# A nanobody against a Clostridium GTP cyclohydrolase 1 type 2

The target, GTP cyclohydrolase 1 type 2 from Clostridium (possibly a single domain): MNYTKVKFEIYLPFDFVEKLREGINRTGALTVGKYDNCISITEVSGYYRPLKGSDPYLGKANSLSIQKEAKMEFTCSKDLALEVINVIKNIHPYEEPVYNIIPVIN

The starting nanobody: QVKLEESGGGLVQAGGSLRLSCAASGSLSRFFMVGWFRQAPGKEREFVADINIRRDRTYYADSVKGRFTIYRDNYKNTVYLQMNSLKPEDTAVYYCNAQDYETGKQYWGQGTQVTVSS

This is the structural model for those sequences.
Amino acid sequence: MNYTKVKFEIYLPFDFVEKLREGINRTGALTVGKYDNCISITEVSGYYRPLKGSDPYLGKANSLSIQKEAKMEFTCSKDLALEVINVIKNIHPYEEPVYNIIPVIN
Amino acid sequence: QVKLEESGGGLVQAGGSLRLSCAASGSLSRFFMVGWFRQAPGKEREFVADINIRRDRTYYADSVKGRFTIYRDNYKNTVYLQMNSLKPEDTAVYYCNAQDYETGKQYWGQGTQVTVSS
């Protein structure tokens, strides 16, 4: 079964949600009909331990961190995925941004 | 190496118009987004307008919507910002920004000063 859309799930600090939303919106990825900026935000508890040699935005190297983070979700055309990925890399504060891109049929 | 050359800034009275130009040293088709940001003294750089080159879509900050128009000339590899009904709060250095389609790398122009007198 072919797909034309993907779902993004992006995990980020809350203080970057607005900046990332604005950047992604300008790609057209957040447009649904006559509405734009269409995202869902869920609060999550993110668990991670920065390893030796990392430069973490939050937390300390080699110590388990538990942080409240935003999970940003939206669906867009798969043709926009590369542009959205590039925006995430340019705006997201983490060294290794965590996000998923999931084929969807809707 | 991509170069972006801005021009068209200057001093203008409130209610007036200016047209900014951003000339790229290569084809615009290598970018997915080309646009304008501005920065007033003591403030953060803020989004003004951009055009998605590959999809020919435009976006505007709420503060300029209806007054500014962004458009392109692929023959000249140039993106223009027509600024009408200018207000003193539009006073800033305007920077051209382009984002490479393949890599996401951002390129910035040197900036052009726009000053709107009351």
């Amino acid at each position: 079964m072919n797909y034309t859309k993907v779902k993004f799930e992006i995990y980020l600090p809350f203080d970057f949600v607005e900046k990332l939303r604005e950047g992604i919106n300008r790609t057209g990825a957040l447009t649904v009909g006559k509405y734009d900026n269409c995202i869902s935000i869920t609060e999550v508890s993110g668990y991670y331990r920065p390893l030796k040699g990392s430069d973490p935005y939050l937390g300390k190297a080699n110590s388990l961190s538990i942080q409240k983070e935003a999970k940003m979700e939206f669906t867009c055309s798969k043709d926009l995925a590369l542009e959205v990925i590039n925006v995430i890399k340019n705006i997201h504060p983490y060294e290794e941004p965590v996000y998923n891109i999931i084929p969807v049929i809707n | 190496q991509v170069k972006l050359e801005e021009s068209g800034g200057g001093l203008v009275q409130a209610g007036g118009s200016l047209r900014l130009s951003c000339a790229a040293s290569g084809s615009l088709s290598r970018f997915f987004m080309v646009g304008w940001f501005r920065q007033a003294p003591g403030k953060e750089r803020e989004f003004v307008a951009d055009i998605n080159i590959r999809r020919d879509r435009t976006y505007y900050a709420d503060s300029v919507k209806g007054r500014f128009t962004i458009y392109r000339d692929n023959y000249k590899n140039t993106v223009y910002l027509q600024m009408n009904s200018l207000k003193p709060e539009d006073t800033a250095v305007y920077y051209c920004n382009a984002q490479d389609y393949e890599t996401g790398k951002q390129y910035w122009g040197q900036g052009t000063q726009v000053t709107v007198s009351s």

Residues are numbered sequentially along each chain, without an antibody numbering scheme. All structures and binding effects here come from calculation, not experiment.

The site was mostly helical, with target G23, N25, R26 and T27 on one stretch, D79 to N90 on another, and G28 and D36 in loops. Binder M33 (CDR1), F47 (framework), D50 and Y59 (CDR2) surrounded target R26. Along the other stretch lay binder F32 (CDR1), N52 and R55 (CDR2), and Y101, G104 and Q106 (CDR3). Each round made replacements in the binder and was compared with the working design, the best so far.

## Round 1

Q99->N + Y101->R, both in CDR3, made predicted binding much weaker. Q99 had only grazed target N90, whereas Y101 had rested against target L82 and hydrogen-bonded to N86 through its backbone. Arginine may be a poor partner for leucine, but the variant could not be placed reliably, so its contacts are unknown.

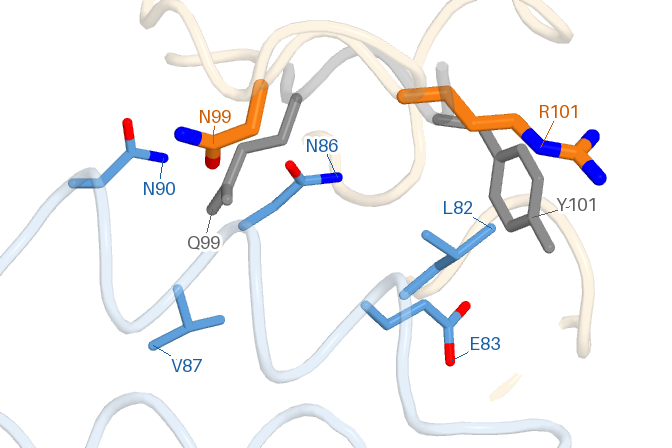
Y101->R and Q99->N near target L82, N86 and N90, with old side chains gray, new ones orange and target residues blue. Only one of the repeated predictions is pictured each time, with dashes for its possible hydrogen bonds; a bond that most other predictions lack is treated as absent in the text.

## Round 2

F32->Y + Y59->F + Y101->R ranked far worse. Binder F32 had lain against target E83 and N86, and Y59 against R26. One ring gained a hydroxyl and the other lost one, but the recurring arginine at 101 prevented any judgment of these subtler changes.

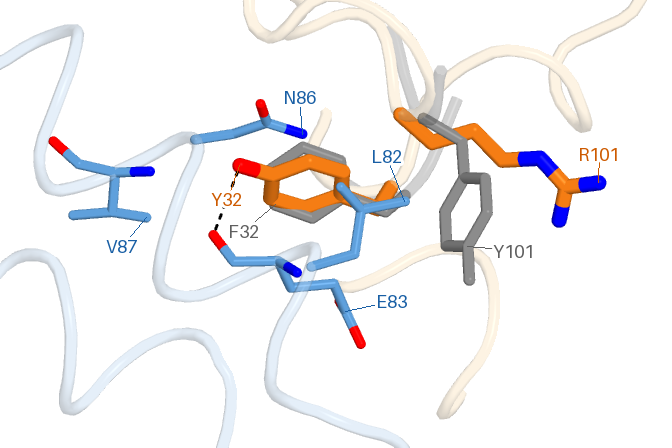
F32->Y and Y101->R beside target L82, E83, N86 and V87.

## Round 3

D50->E + R55->I + R57->L, all in CDR2, was predicted to impair binding severely. Binder D50 had formed a salt bridge with target R26, while R57 merely brushed T27 and G28. R55 had bridged to target E83, hydrogen-bonded to the D79 backbone and leaned on L80. Isoleucine can make neither polar interaction, a plausible cost.

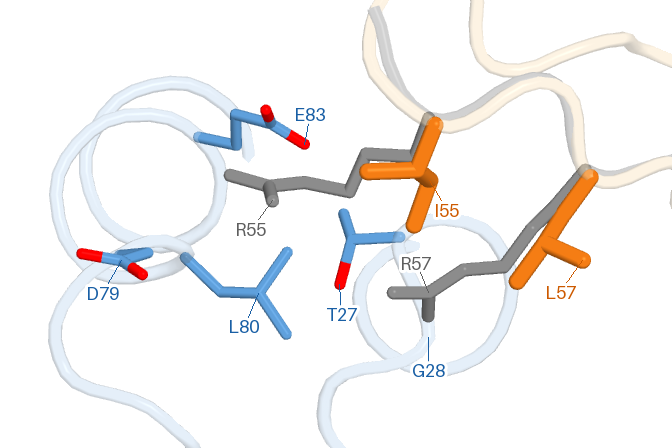
R55->I and R57->L, overlaid on the earlier pose, near target T27, D79, L80 and E83.

## Round 4

With M33->F + Y101->R, predicted binding was again much weaker. Binder M33 had nestled against target R26, where a rigid ring might not fit. Every variant with arginine at 101 had now fared badly, casting suspicion on the loss of the tyrosine beside target L82.

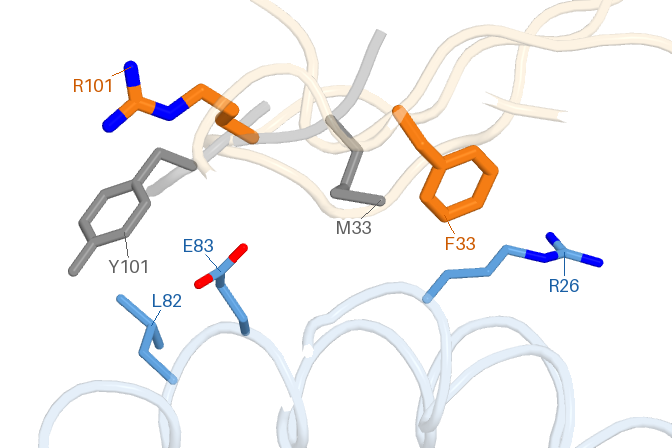
Y101->R and M33->F with target R26, L82 and E83.

## Round 5

F32->Y + R55->V + G104->T was predicted to be very damaging. Besides adding a hydroxyl near target E83 and N86, it removed the charge that paired with E83. Binder G104 had hydrogen-bonded to target N90 through its backbone, and threonine may have restricted that CDR3 conformation.

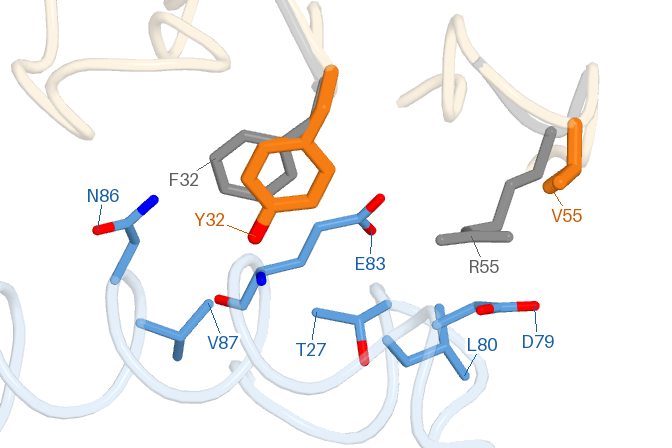
F32->Y and R55->V on the earlier pose, with target D79, E83 and N86.

## Round 6

R55->H + Y59->L ranked far below the working design. Histidine is shorter than arginine and mostly neutral, so it probably could not span target D79 and E83. Leucine also took away the flat ring that had lain against target R26.

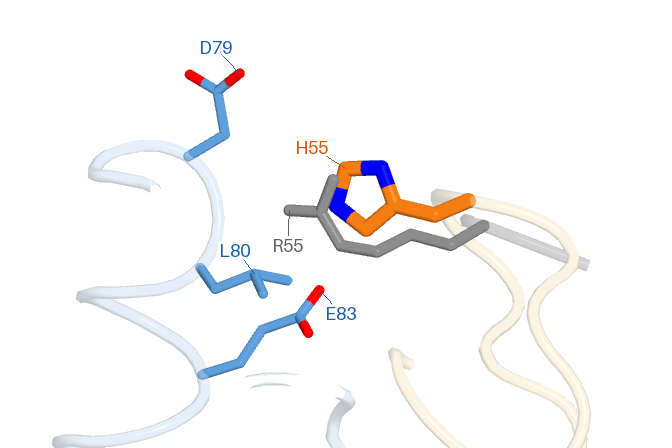
R55->H beside target D79, L80 and E83.

## Round 7

For N52->D + Y59->S + T103->G, binding was predicted to be far weaker. Binder N52 had hydrogen-bonded to target E83, which would be expected to repel an aspartate. Serine offered little surface to target R26, and glycine may have loosened CDR3, although T103 had hardly reached target N86.

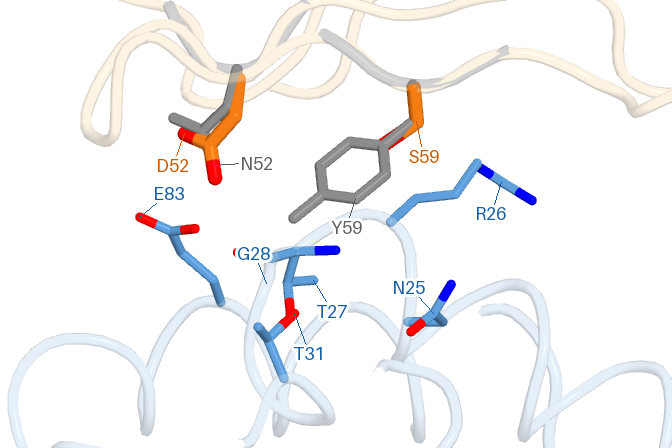
Y59->S and N52->D, superimposed on the earlier pose, near target R26 and E83.

## Round 8

D50->S + R57->N was predicted to improve binding and became the working design. The salt bridge from binder D50 to target R26 gave way to a glancing serine contact, and N57 brushed target T27 and G28 much as arginine had.

The gains appeared elsewhere. Binder Y59 now lay against target N25 and hydrogen-bonded to its backbone, and Q99 bonded to the backbone of target N86. Smaller side chains may have let CDR2 settle more favorably, though neither replacement can be credited alone. A salt bridge must repay the cost of stripping water from its charges, and this one was dispensable in this pairing.

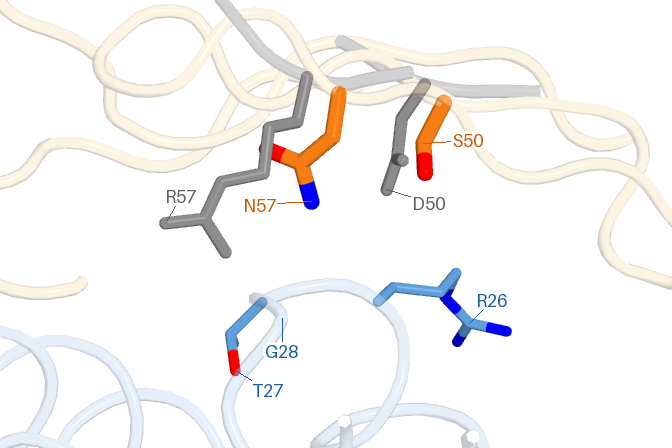
R57->N and D50->S beside target R26, T27 and G28.

## Round 9

M33->R + R54->H + Y59->S ranked much worse than the new working design. Binder M33 had contacted target R26 and T27, so arginine brought like charges together. Serine probably could not reach the target N25 and G28 backbone, to which Y59 had hydrogen-bonded. Binder R54 (CDR2) had only skimmed target E83.

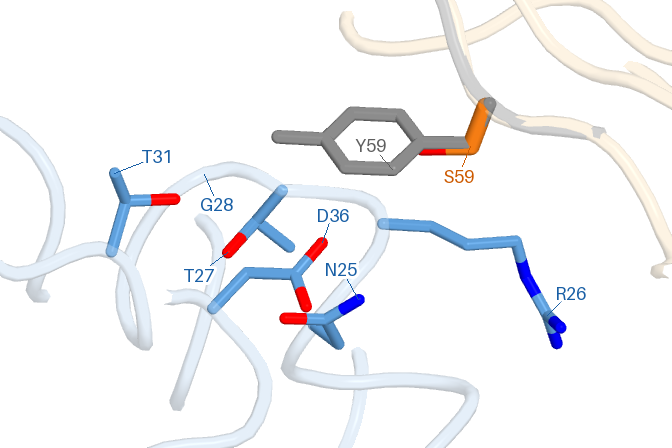
Y59->S on the earlier pose, with target N25, R26 and G28.

## Round 10

F32->D + Y59->F + G104->P was predicted to impair binding greatly. Aspartate put a negative charge where a ring had covered target E83, N86 and V87. Phenylalanine lacked the hydroxyl for the hydrogen bonds of Y59, and proline constrained a backbone lying at the edge of target N86 and N90.

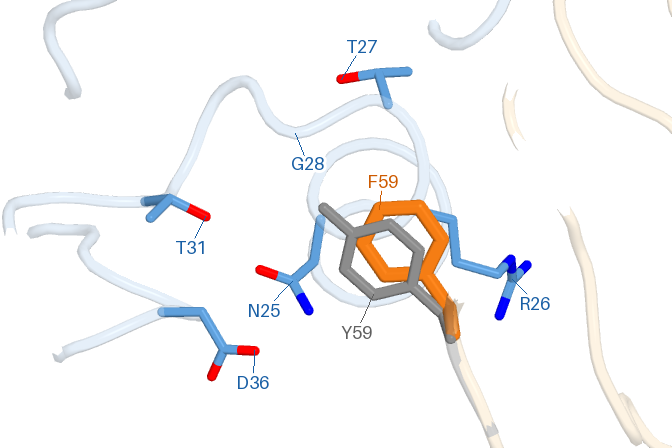
Y59->F, overlaid on the earlier pose, near target N25, R26 and G28.

## Round 11

Predicted binding was far weaker after F32->Q + Y59->S. Glutamine could in principle hydrogen-bond to target E83 or N86, but it lacks a broad nonpolar face for V87. With the tyrosine against target N25 and R26 also gone, both helical stretches had lost an aromatic partner.

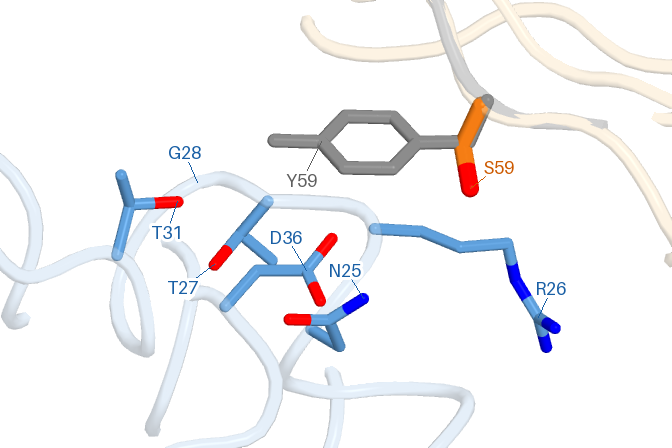
Y59->S beside target N25, R26 and G28, in the earlier pose.

## Round 12

F32->Y + S50->A + T103->K ranked far worse. Binder S50 and T103 had made only marginal contact with target R26 and N86, respectively. This hints that the added hydroxyl at 32 fitted poorly among target E83, N86 and V87, although the contacts do not explain so large a loss.

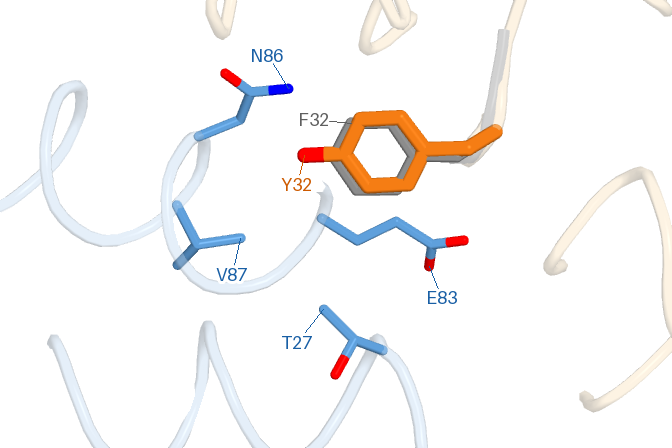
F32->Y on the earlier pose, with target T27, E83, N86 and V87.

## Round 13

F32->Y + M33->I was predicted to be strongly damaging, despite its conservative chemistry. These CDR1 neighbors had together touched both stretches, from target R26 and T27 to V87. If that fit was tight, either the hydroxyl or isoleucine's branch next to the backbone could have upset it.

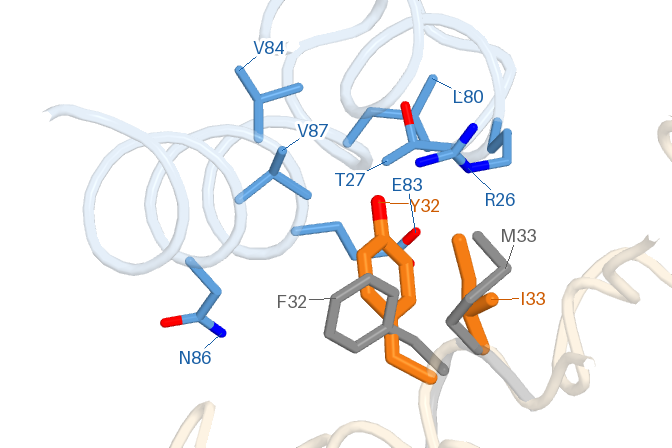
F32->Y and M33->I, superimposed on the earlier pose, near target R26, T27, E83 and V87.

## Round 14

R55->H + Y59->E gave much weaker predicted binding. Glutamate might have paired with target R26, but it could not reproduce the tyrosine's ring or donate hydrogen bonds to the N25 and G28 backbone. Any benefit was hidden by histidine, which again removed the arginine bridging to target E83.

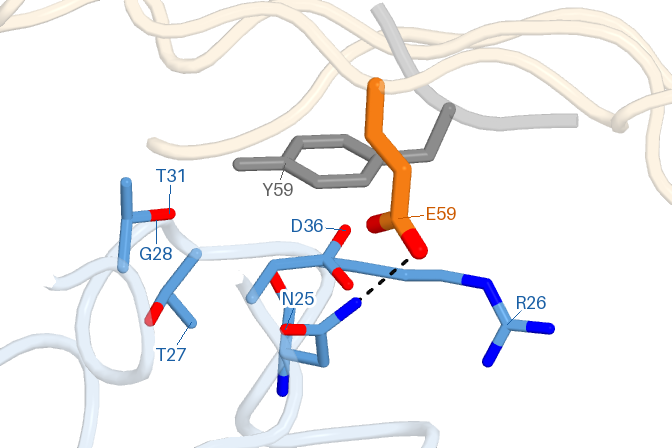
Y59->E with target N25, R26, G28 and D36.

## Round 15

M33->K + Y59->R ranked far below the working design. Both original side chains had been neutral and in contact with target R26. Surrounding that arginine with positive charges was probably unfavorable, though no dependable model of the complex emerged to confirm it.

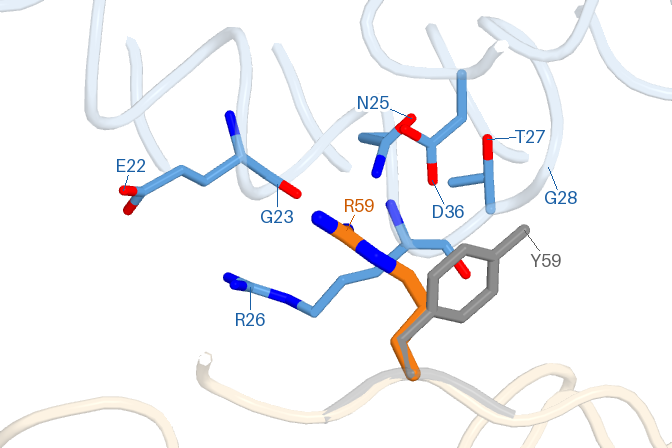
Y59->R on the earlier pose, near target N25, R26 and D36.

## Round 16

R30->S + M33->L + Q99->N made predicted binding much stronger and was carried forward. Binder position 30 (CDR1) had no lasting target contact before or after. L33 lay against target R26 and T27, as methionine had, while N99 gave up the hydrogen bond to the N86 backbone and only grazed N90.

Elsewhere, binder F32 gained contact with target T27 and N57 hydrogen-bonded to the R26 backbone, while Y59 lost its bond to G28. Leucine is nonpolar like methionine but less flexible, and may have seated CDR1 more snugly. These modest shifts do not fully explain the gain or assign it to one replacement. The presence of N99 here does make Y101->R the likelier cause of the loss in round 1.

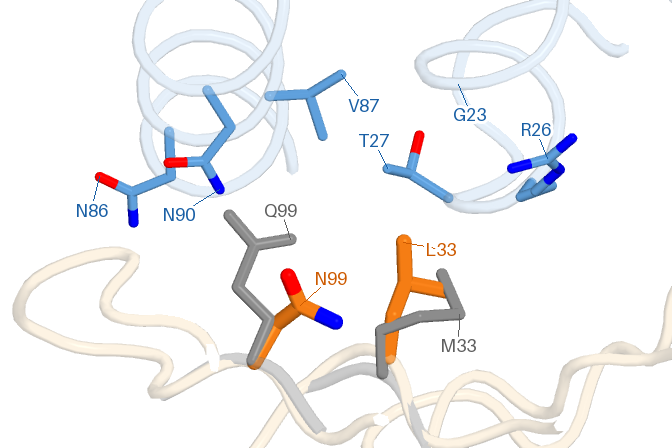
M33->L and Q99->N beside target R26, T27, N86 and N90.

## Round 17

F32->Y + L33->Y + N57->S was predicted to impair binding heavily. Both CDR1 side chains grew where each already touched target T27, which suggests crowding. The shorter serine may also have missed the target R26 backbone that N57 had reached.

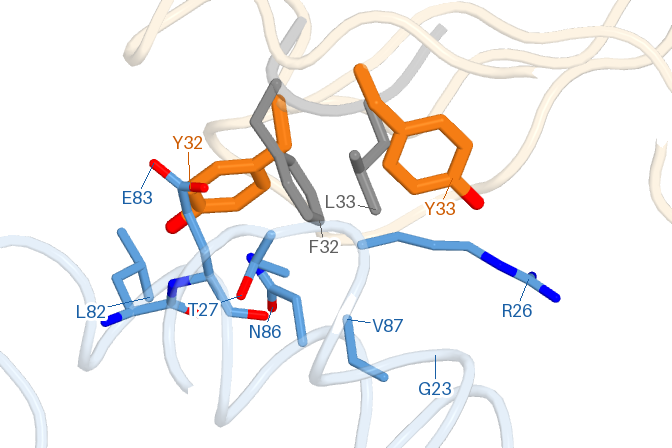
F32->Y and L33->Y, overlaid on the earlier pose, with target R26, T27, E83 and V87.

## Round 18

F32->N + R55->Y ranked much worse. Asparagine was probably too small and polar to cover target T27, E83, N86 and V87. Tyrosine might still have touched target L80, but it had no charge to offer E83.

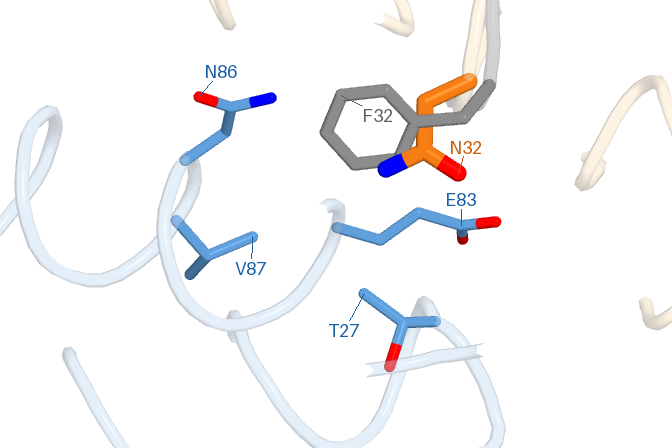
F32->N on the earlier pose, near target T27, E83, N86 and V87.

## Round 19

With F32->Y + L33->F + N57->L, predicted binding was far weaker. As in round 17, a ring replaced the leucine against target R26 and T27, next to an enlarged residue 32. Leucine at 57 also had no polar group to bond to the target R26 backbone.

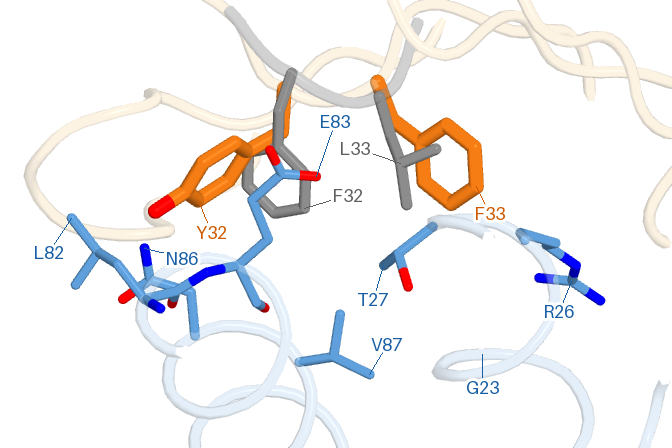
F32->Y and L33->F, superimposed on the earlier pose, with target R26, T27, E83 and V87.

## The final design

The best design came from round 16 and carried R30->S + M33->L + D50->S + R57->N + Q99->N. It ranked far better than the start, and its interface was modelled with confidence.

Its sequence: QVKLEESGGGLVQAGGSLRLSCAASGSLSSFFLVGWFRQAPGKEREFVASINIRRDNTYYADSVKGRFTIYRDNYKNTVYLQMNSLKPEDTAVYYCNANDYETGKQYWGQGTQVTVSS

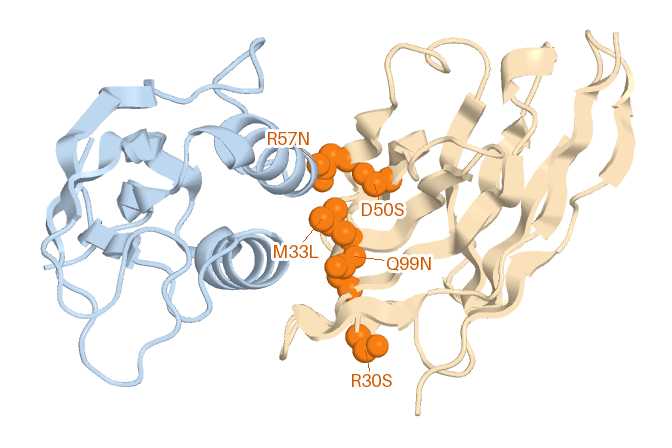
The final complex, target pale blue and binder pale orange, with side chains that differ from the start as orange spheres.

## What this target wants

Replacements always came in groups, and none of the lower-ranked variants could be placed reliably, so single-position preferences remain inferences.

Around target R26 and T27, the predictions favor neutral partners: leucine or methionine at binder 33, with F47 and Y59 against the arginine. Serine at 50 and asparagine at 57 did well together, and N57 ultimately bonded to the R26 backbone.

Around target E83, they favor positive charge and hydrogen-bond donors. Binder R54 and R55 formed salt bridges with it, R55 also reached D79 and L80, and N52 linked E83 to the T27 backbone. Binder F32 spanned both stretches, Y101 covered target L82 and bonded to N86, and G104 and Q106 met N90.

The predictions disfavor positive charges near target R26, acids near E83, and rings or isoleucine at binder 33. They also favor leaving F32, R55, Y59 and Y101 intact, since every variant that altered one ranked far worse, even when the change there was only a hydroxyl.